Student: The target is the bleomycin resistance protein from Actinomycetota.

Target sequence: MTETIPILPSADLDVTARFWERFGFTTRGRWDEYLVLRHEDLAIELHFWLDATVDRWTNDVACYVRFPDPEAARACHAQWSRAEVPEPAVLSSPRDEPWGATEFHVIDLHGNLVRVGGFPAA

Starting minibinder: NEAEKLVRRYLSSKSDDISSLDLWFLSRALRRIFEKDPESYKEFYKKAKSSTVKEIIEKLIKR

Predicted structure:
Amino acid sequence: MTETIPILPSADLDVTARFWERFGFTTRGRWDEYLVLRHEDLAIELHFWLDATVDRWTNDVACYVRFPDPEAARACHAQWSRAEVPEPAVLSSPRDEPWGATEFHVIDLHGNLVRVGGFPAA
Amino acid sequence: NEAEKLVRRYLSSKSDDISSLDLWFLSRALRRIFEKDPESYKEFYKKAKSSTVKEIIEKLIKR
Repeated sequence: MTETIPILPSADLDVTARFWERFGFTTRGRWDEYLVLRHEDLAIELHFWLDATVDRWTNDVACYVRFPDPEAARACHAQWSRAEVPEPAVLSSPRDEPWGATEFHVIDLHGNLVRVGGFPAA
Repeated sequence: NEAEKLVRRYLSSKSDDISSLDLWFLSRALRRIFEKDPESYKEFYKKAKSSTVKEIIEKLIKR
């Protein structure tokens, strides 16, 4: 099974790991300048590289997590919404789109945009 | 283009009720404008009708 895994900038890998642990991610690897986080139950993997210059207002790195259906995306949101999200990070409310998709997003402490969606079967 | 539409929409809006997704894109769109024309921030700041948009501009010029 081939995967594509995003690599996102972080000014502080330990801060990043603690942030994403709120949503059930665990550290699968931690080096001086690299971090591997995985959510085992949801099968989501995110990598981070150390960039001390990243600025949350101008960081334009984004990725999309696509679940197989809208119910799975909403269940993900329900799980993650149990955590308290520190300012200025964001966990958005989910939206049901006219075409049947359910979407939300996370903006982490370093301005990375992680969009999450689930689409009805074709 | 979509970035230009987003900037026009929120520059003229008095509302501070901007979704976090629109805010994310707006901040990056304004940053690109100011990179190409650094002095333009003064006009955008004067035209901005909401405190949220003014704050974004302030943060972009203070980085």

Tutor: Every structure and outcome here comes from computational prediction, and none is measured in an experiment.

Student: How does the binder fare with S20L+S27V?

Tutor: That mutant is predicted to be strongly deleterious. Both serines lie in the binder's helix 2, where S20 rests against target V90 and hydrogen-bonds to target H105, while S27 bonds to the backbone of target W57. Leucine and valine side chains cannot make those bonds, which may be why no reliable binding pose emerges. The starting design remains the incumbent, the best so far and the base for further substitutions.

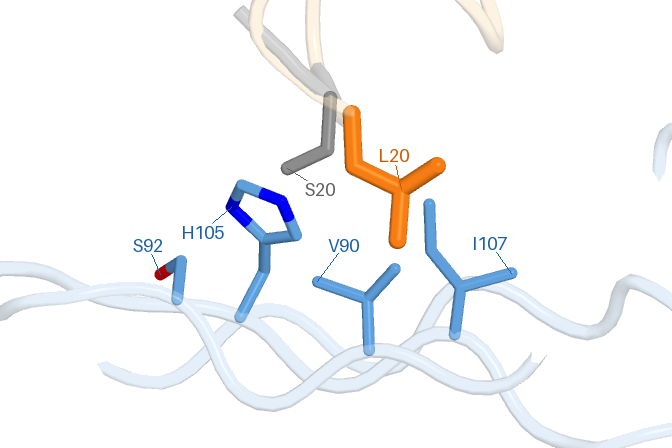
Binder S20L is laid onto the earlier design's pose near target V90 and H105, with the old side chain gray, the new one orange and target residues blue. Throughout, dashed lines are the polar contacts of just the one model drawn; the text follows the consensus of the predictions, so the two can differ.

Student: What about R28M+R31G+K59F?

Tutor: It is predicted to be severely deleterious. In helix 2, binder R28 hydrogen-bonds to the target backbone at R56, W57 and N59, while binder R31 bonds to the backbone of target T58 and forms a salt bridge with target D60. Binder K59, in helix 4, leans on target W57. The mutant cannot be placed with confidence. Losing the arginines' hold on this loop is a plausible cause, though glycine could also loosen the helix.

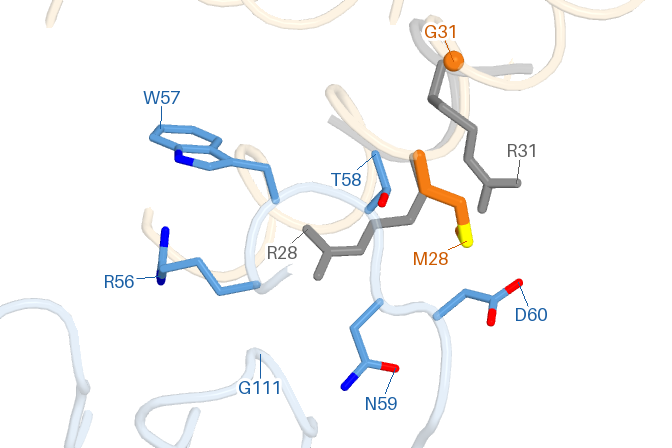
Binder R28M and R31G are shown with target R56, W57, T58, N59 and D60.

Student: And L21A+R31M?

Tutor: This pair is also predicted to be highly deleterious. Binder L21, in helix 2, normally nestles against H105 and L113 on the target's strands. Alanine is probably too short to fill that space, and methionine lacks the charge that pairs binder R31 with target D60. With no dependable pose, I cannot say which loss matters more.

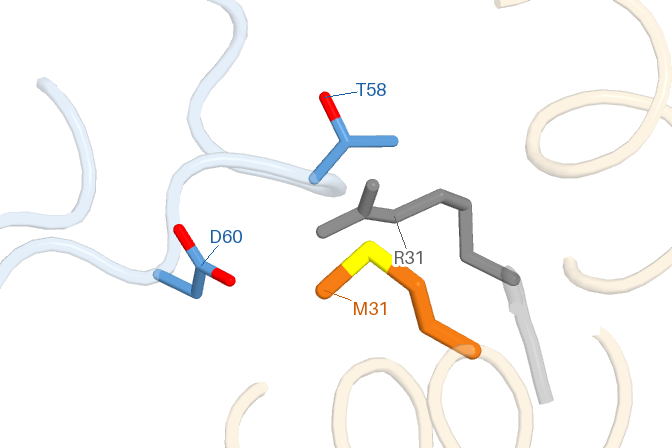
Binder R31M appears beside target T58 and D60.

Student: What does L21Q+K59F do?

Tutor: The prediction is a large deleterious effect. Glutamine puts a polar amide where leucine meets target H105 and L113, and burying an amide without partners is generally costly. Phenylalanine replaces the flexible lysine alongside target W57 with a rigid ring. Either could contribute, as the modelled complex is too uncertain to show new contacts.

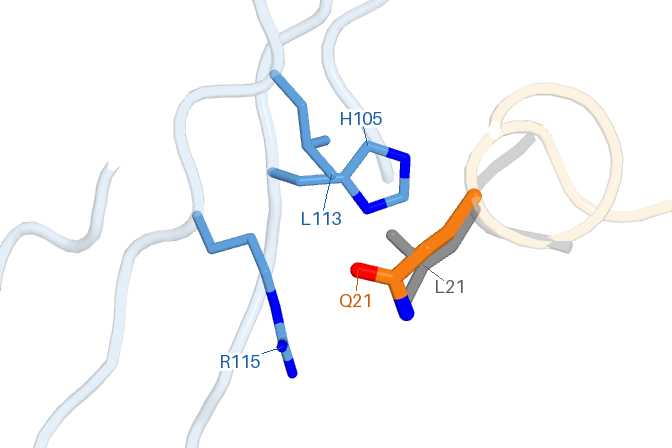
Binder L21Q is drawn with target H105, L113 and R115.

Student: How about L21F+L60I?

Tutor: It is predicted to be strongly deleterious, leaving no convincing pose. Phenylalanine keeps binder position 21 hydrophobic, but its broad ring may fit poorly against target H105 and L113. Binder L60, in helix 4, only grazes target W57 and T58. That makes position 21 the likelier culprit, although the pair does not isolate it.

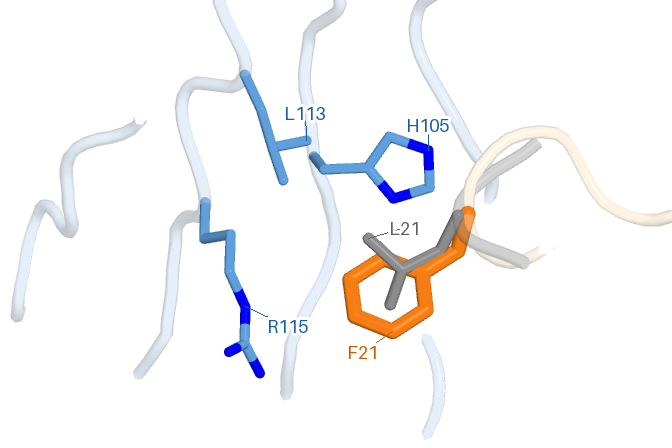
The close-up shows binder L21F among target H105, L113 and R115.

Student: What happens with R28L+K59R?

Tutor: These substitutions are predicted to be very deleterious, so the starting design stays the incumbent. Leucine cannot donate the hydrogen bonds that binder R28 offers the backbone of target R56, W57 and N59. Arginine at binder position 59 preserves a long, positive side chain where lysine meets target W57, so it seems the milder change. The mutant's placement is unresolved.

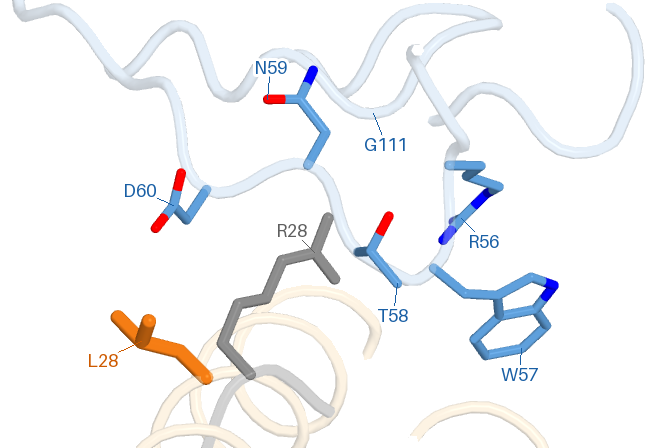
Binder R28L is shown by the target loop from R56 to D60.

Student: And S12E+D17E+S19D?

Tutor: This mutant is predicted to be beneficial and becomes the incumbent, with all three substitutions carried forward. Binder S19, in a loop, has no stable target contact, whereas D19 forms a salt bridge with target R95. Binder positions 12, in helix 1, and 17, in a loop, make no lasting contact before or after. The new charge pair is the most visible explanation, but the other substitutions may contribute.

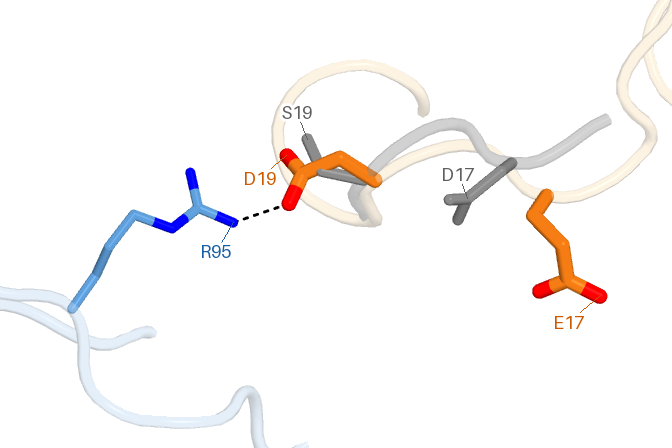
Binder S19D and D17E are drawn with target R95.

Student: What does W24M+R28M do to that incumbent?

Tutor: It is predicted to be severely deleterious. Binder W24, in helix 2, lies against target D60, I107 and L113 and hydrogen-bonds to the backbone of target G111. In the incumbent, binder R28 also reaches that backbone, besides holding the target loop. Methionine supplies neither tryptophan's flat ring nor a side-chain hydrogen-bond donor, which could explain the lack of a credible pose.

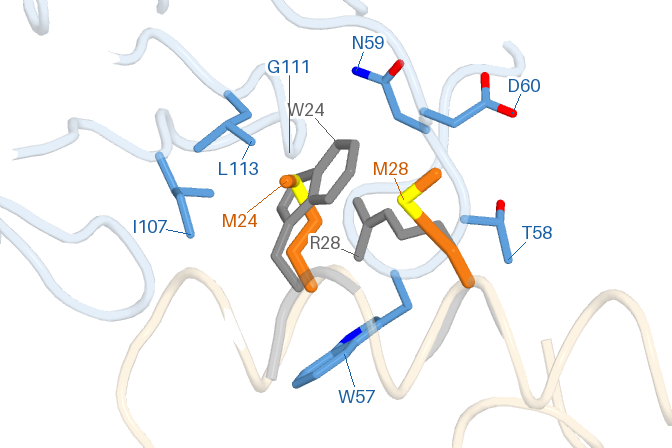
Binder W24M and R28M are laid onto the earlier design's pose near target W57, D60, I107, G111 and L113.

Student: How does F25Y+L60I compare?

Tutor: It is predicted to be neutral, so it is not kept. Binder F25, in helix 2, just brushes target L113, while tyrosine's hydroxyl hydrogen-bonds to target R115. Binder L21 also gains contact with target R115, and binder W24 with target V61. Meanwhile, binder position 60 loses its faint touch on target W57 and T58. The gains and loss may cancel, or each may count for little.

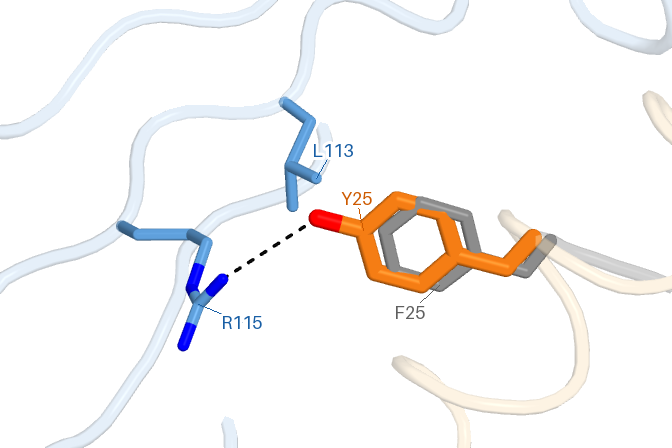
Binder F25Y appears with target L113 and R115.

Student: What about D19Y+S20H+R63K?

Tutor: That combination is predicted to be strongly deleterious. Binder Y19 lies against target R95 and H105, but the salt bridge is gone. Binder H20 still touches target V90 yet loses serine's hydrogen bond to target H105. At the binder's tail, K63 keeps arginine's salt bridge to target D55. My inference is that extra bulk at binder positions 19 and 20 is a poor exchange for well-matched polar contacts.

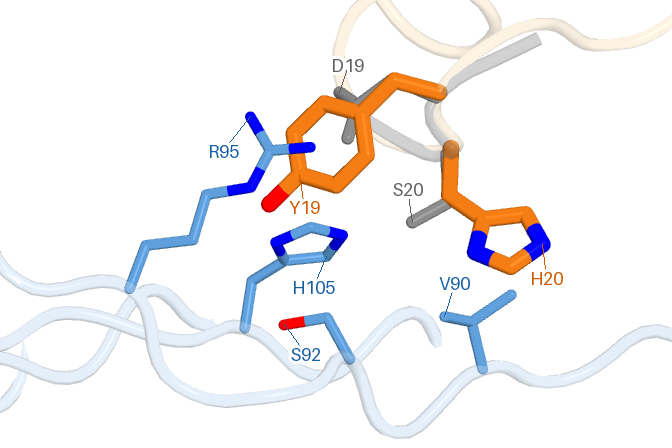
Binder S20H and D19Y are shown with target V90, S92, R95 and H105.

Student: And I33V+S51E?

Tutor: The predicted effect is neutral, and the incumbent stays. Neither binder position 33, in helix 2, nor 51, in helix 4, holds a steady contact with the target before or after. That probably explains why a smaller side chain and an added charge are tolerated.

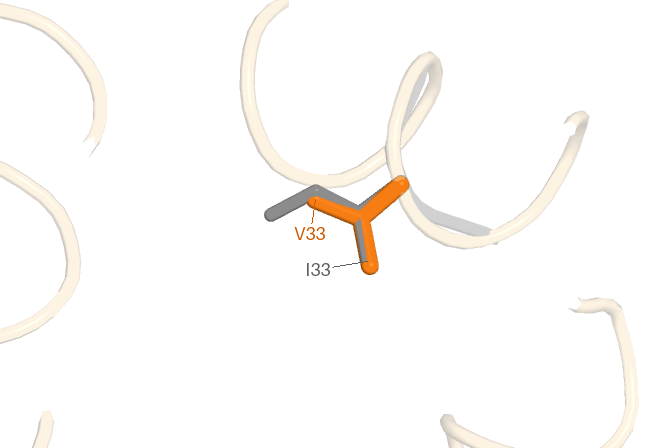
Binder I33V is shown with no target residue near enough to draw.

Student: What comes of W24Y+S27L+R28Q?

Tutor: It is predicted to be highly deleterious, with no trustworthy arrangement of the complex. Tyrosine is aromatic, but may not reproduce tryptophan's fit against target I107 and L113 or its bond to target G111. Leucine removes the hydroxyl that meets the backbone of target W57, and glutamine is shorter than arginine and uncharged. These neighbouring changes cannot be judged separately.

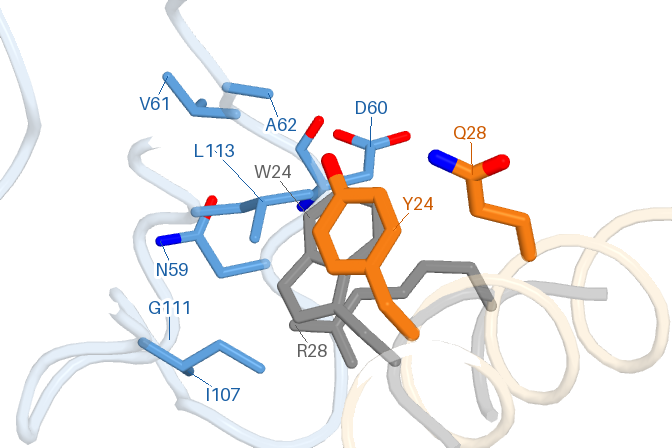
Binder W24Y and R28Q are drawn near target N59, D60, I107, G111 and L113.

Student: How does L23H+R28E+R31A fare?

Tutor: This mutant is predicted to be severely deleterious too. Binder L23, in helix 2, only skims target W57, whereas both arginines engage the target loop. Glutamate at binder position 28 cannot donate hydrogen bonds to backbone carbonyls and might repel target D60, while R31A removes a salt bridge to that same residue. No firm pose is available to check this reading.

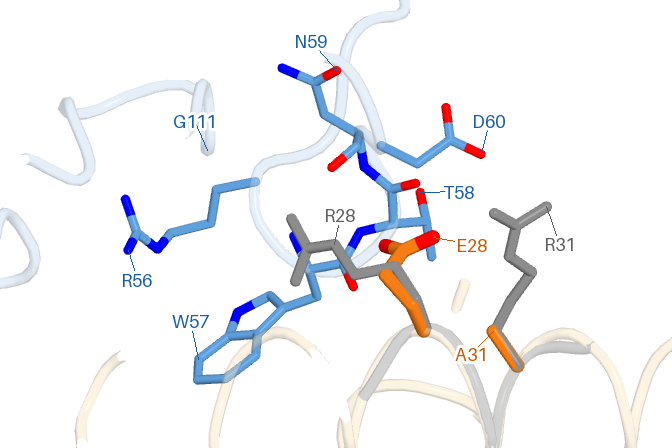
Binder R28E and R31A are laid onto the earlier design's pose beside the target loop from R56 to D60.

Student: What about R28I+I56V?

Tutor: It is predicted to be deleterious, though less drastically. Binder I28 still touches target D60, but arginine's hydrogen bonds to the backbone of target R56, W57, N59 and G111 disappear. In helix 4, binder V56 loses isoleucine's light contact with target W57. This suggests that hydrophobic contact at position 28 does not replace arginine's polar network, although I56V may share the blame.

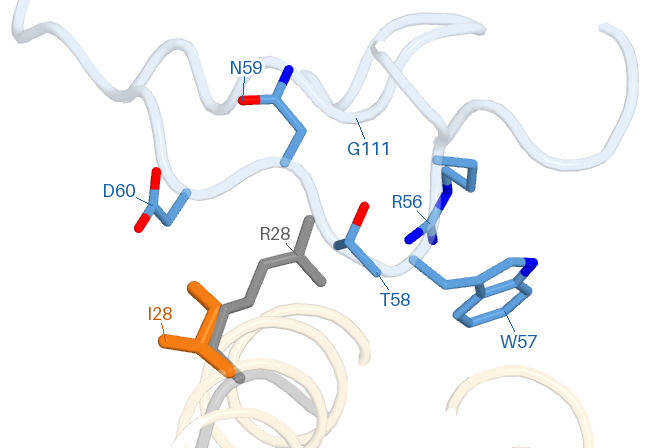
Binder R28I appears with target R56, W57, N59, D60 and G111.

Student: And D19Y+R28Y?

Tutor: Together they are predicted to be very deleterious. The binder gives up both the charge that pairs with target R95 and the arginine that grips the target loop's backbone. Tyrosine's single hydroxyl seems unlikely to replace either, but the pose is too doubtful to say where the rings go.

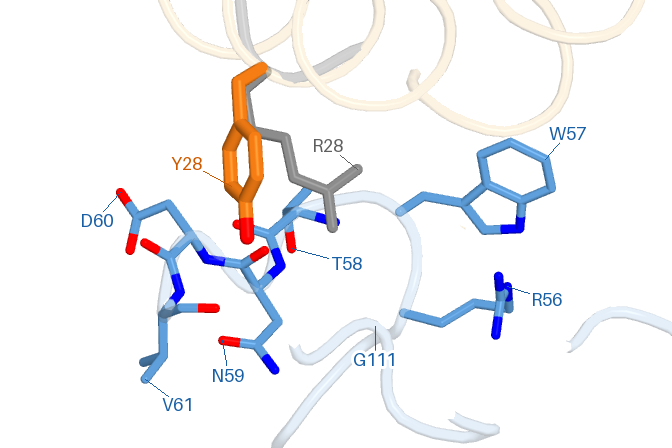
Binder R28Y is laid onto the earlier design's pose near target R56 through V61 and G111.

Student: What does F25Y+E55F give?

Tutor: It is predicted to be beneficial, and both substitutions enter the incumbent. Binder Y25 again trades a glancing contact with target L113 for a hydrogen bond to target R115. In helix 4, binder E55 has no steady target partner, whereas F55 settles against target W57. Binder I56 also closes onto that tryptophan, and binder L21 onto target R115. Since F25Y+L60I is neutral, aromatic packing on target W57 may make the difference, but L60I could be masking a benefit of the tyrosine in that earlier mutant.

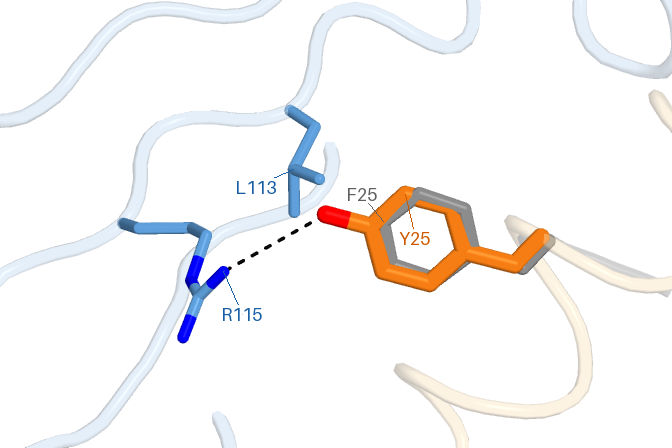
The close-up shows binder F25Y beside target L113 and R115.

Student: How about S20T+R31A?

Tutor: This pair is predicted to be beneficial and is carried into the new incumbent. Binder T20 keeps serine's contact with target V90 and hydrogen bond to target H105 while adding a methyl group, and the backbone of binder L21 gains a bond to that histidine. Binder A31 only grazes target T58, giving up arginine's backbone bond there and its salt bridge to target D60. However, binder R32 regains a bridge to target D60 seen in the starting design, and binder L60 now presses on target W57. These adjustments may compensate, though neither substitution can be credited alone. It also cautions against blaming the earlier setbacks simply on losing binder R31.

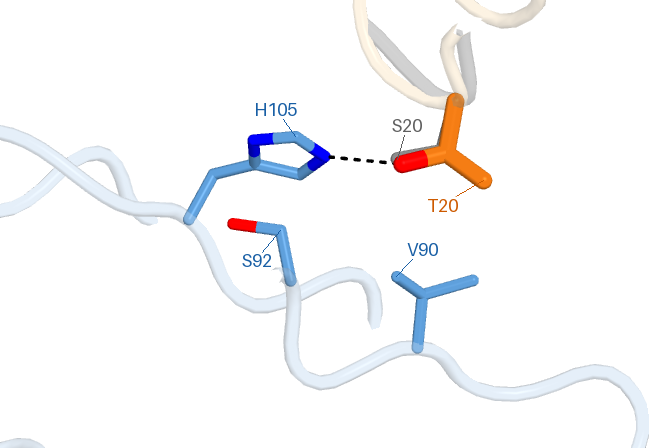
Binder S20T is drawn with target V90, S92 and H105.

Student: And L21P+S27D+F55I?

Tutor: That mutant is predicted to be strongly deleterious, and the incumbent stands. Proline lacks a backbone amide hydrogen, so it could disrupt binder L21's bond to target H105 as well as its fit against target L113 and R115. Aspartate puts a charge where serine bonds to the backbone of target W57, and isoleucine removes the ring lying on that tryptophan. Without a reliable pose, all remain possible causes.

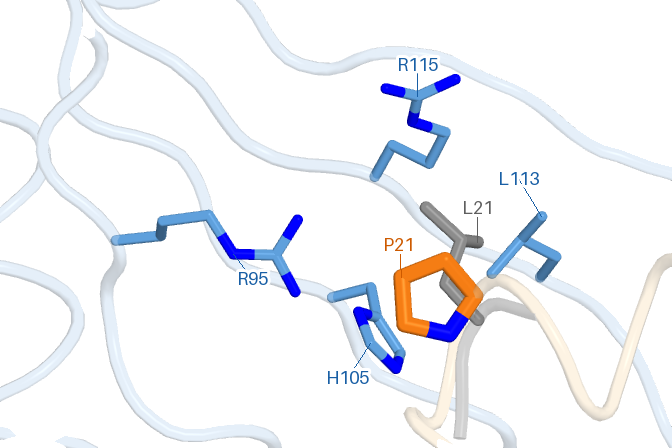
Binder L21P is laid onto the earlier design's pose near target R95, H105, L113 and R115.

Student: Which design is best overall?

Tutor: The incumbent, carrying S12E+D17E+S19D+S20T+F25Y+R31A+E55F. It is predicted to be far better than the starting design, and its interface is modelled with confidence.

Final sequence: NEAEKLVRRYLESKSDEIDTLDLWYLSRALARIFEKDPESYKEFYKKAKSSTVKFIIEKLIKR

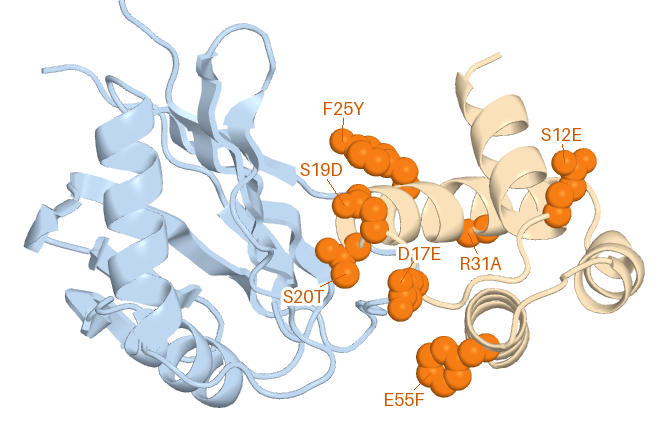
The whole final complex shows the target in pale blue and the binder in pale orange, with side chains that differ from the start as orange spheres.

Student: So what does this target want from a binder?

Tutor: The predictions favor a helix 2 that links the target's strands to its loop around W57. At the centre, binder W24 supplies a broad ring against target I107 and L113 and a bond to target G111. Binder R28 donates hydrogen bonds to the target's backbone, supported by the small hydroxyl side chain of binder S27. Along the strands, the favored binder residues are leucine at 21, a small hydroxyl residue such as threonine at 20 for target H105, and tyrosine at 25 for target R115.

Around that centre, they favor an acid at binder position 19 facing target R95 and a base at binder position 32 facing target D60. Helix 4 covers target W57 with the nonpolar surfaces of binder F55, I56, K59 and L60, while binder position 31 can be small.

The changes to avoid are replacing binder L21, W24, S27 or R28, and putting bulky residues at binder positions 19 or 20. Every mutant with such a change is predicted to be deleterious, although each carries other substitutions too, so the case is strongest where the pattern recurs most, at binder L21 and R28.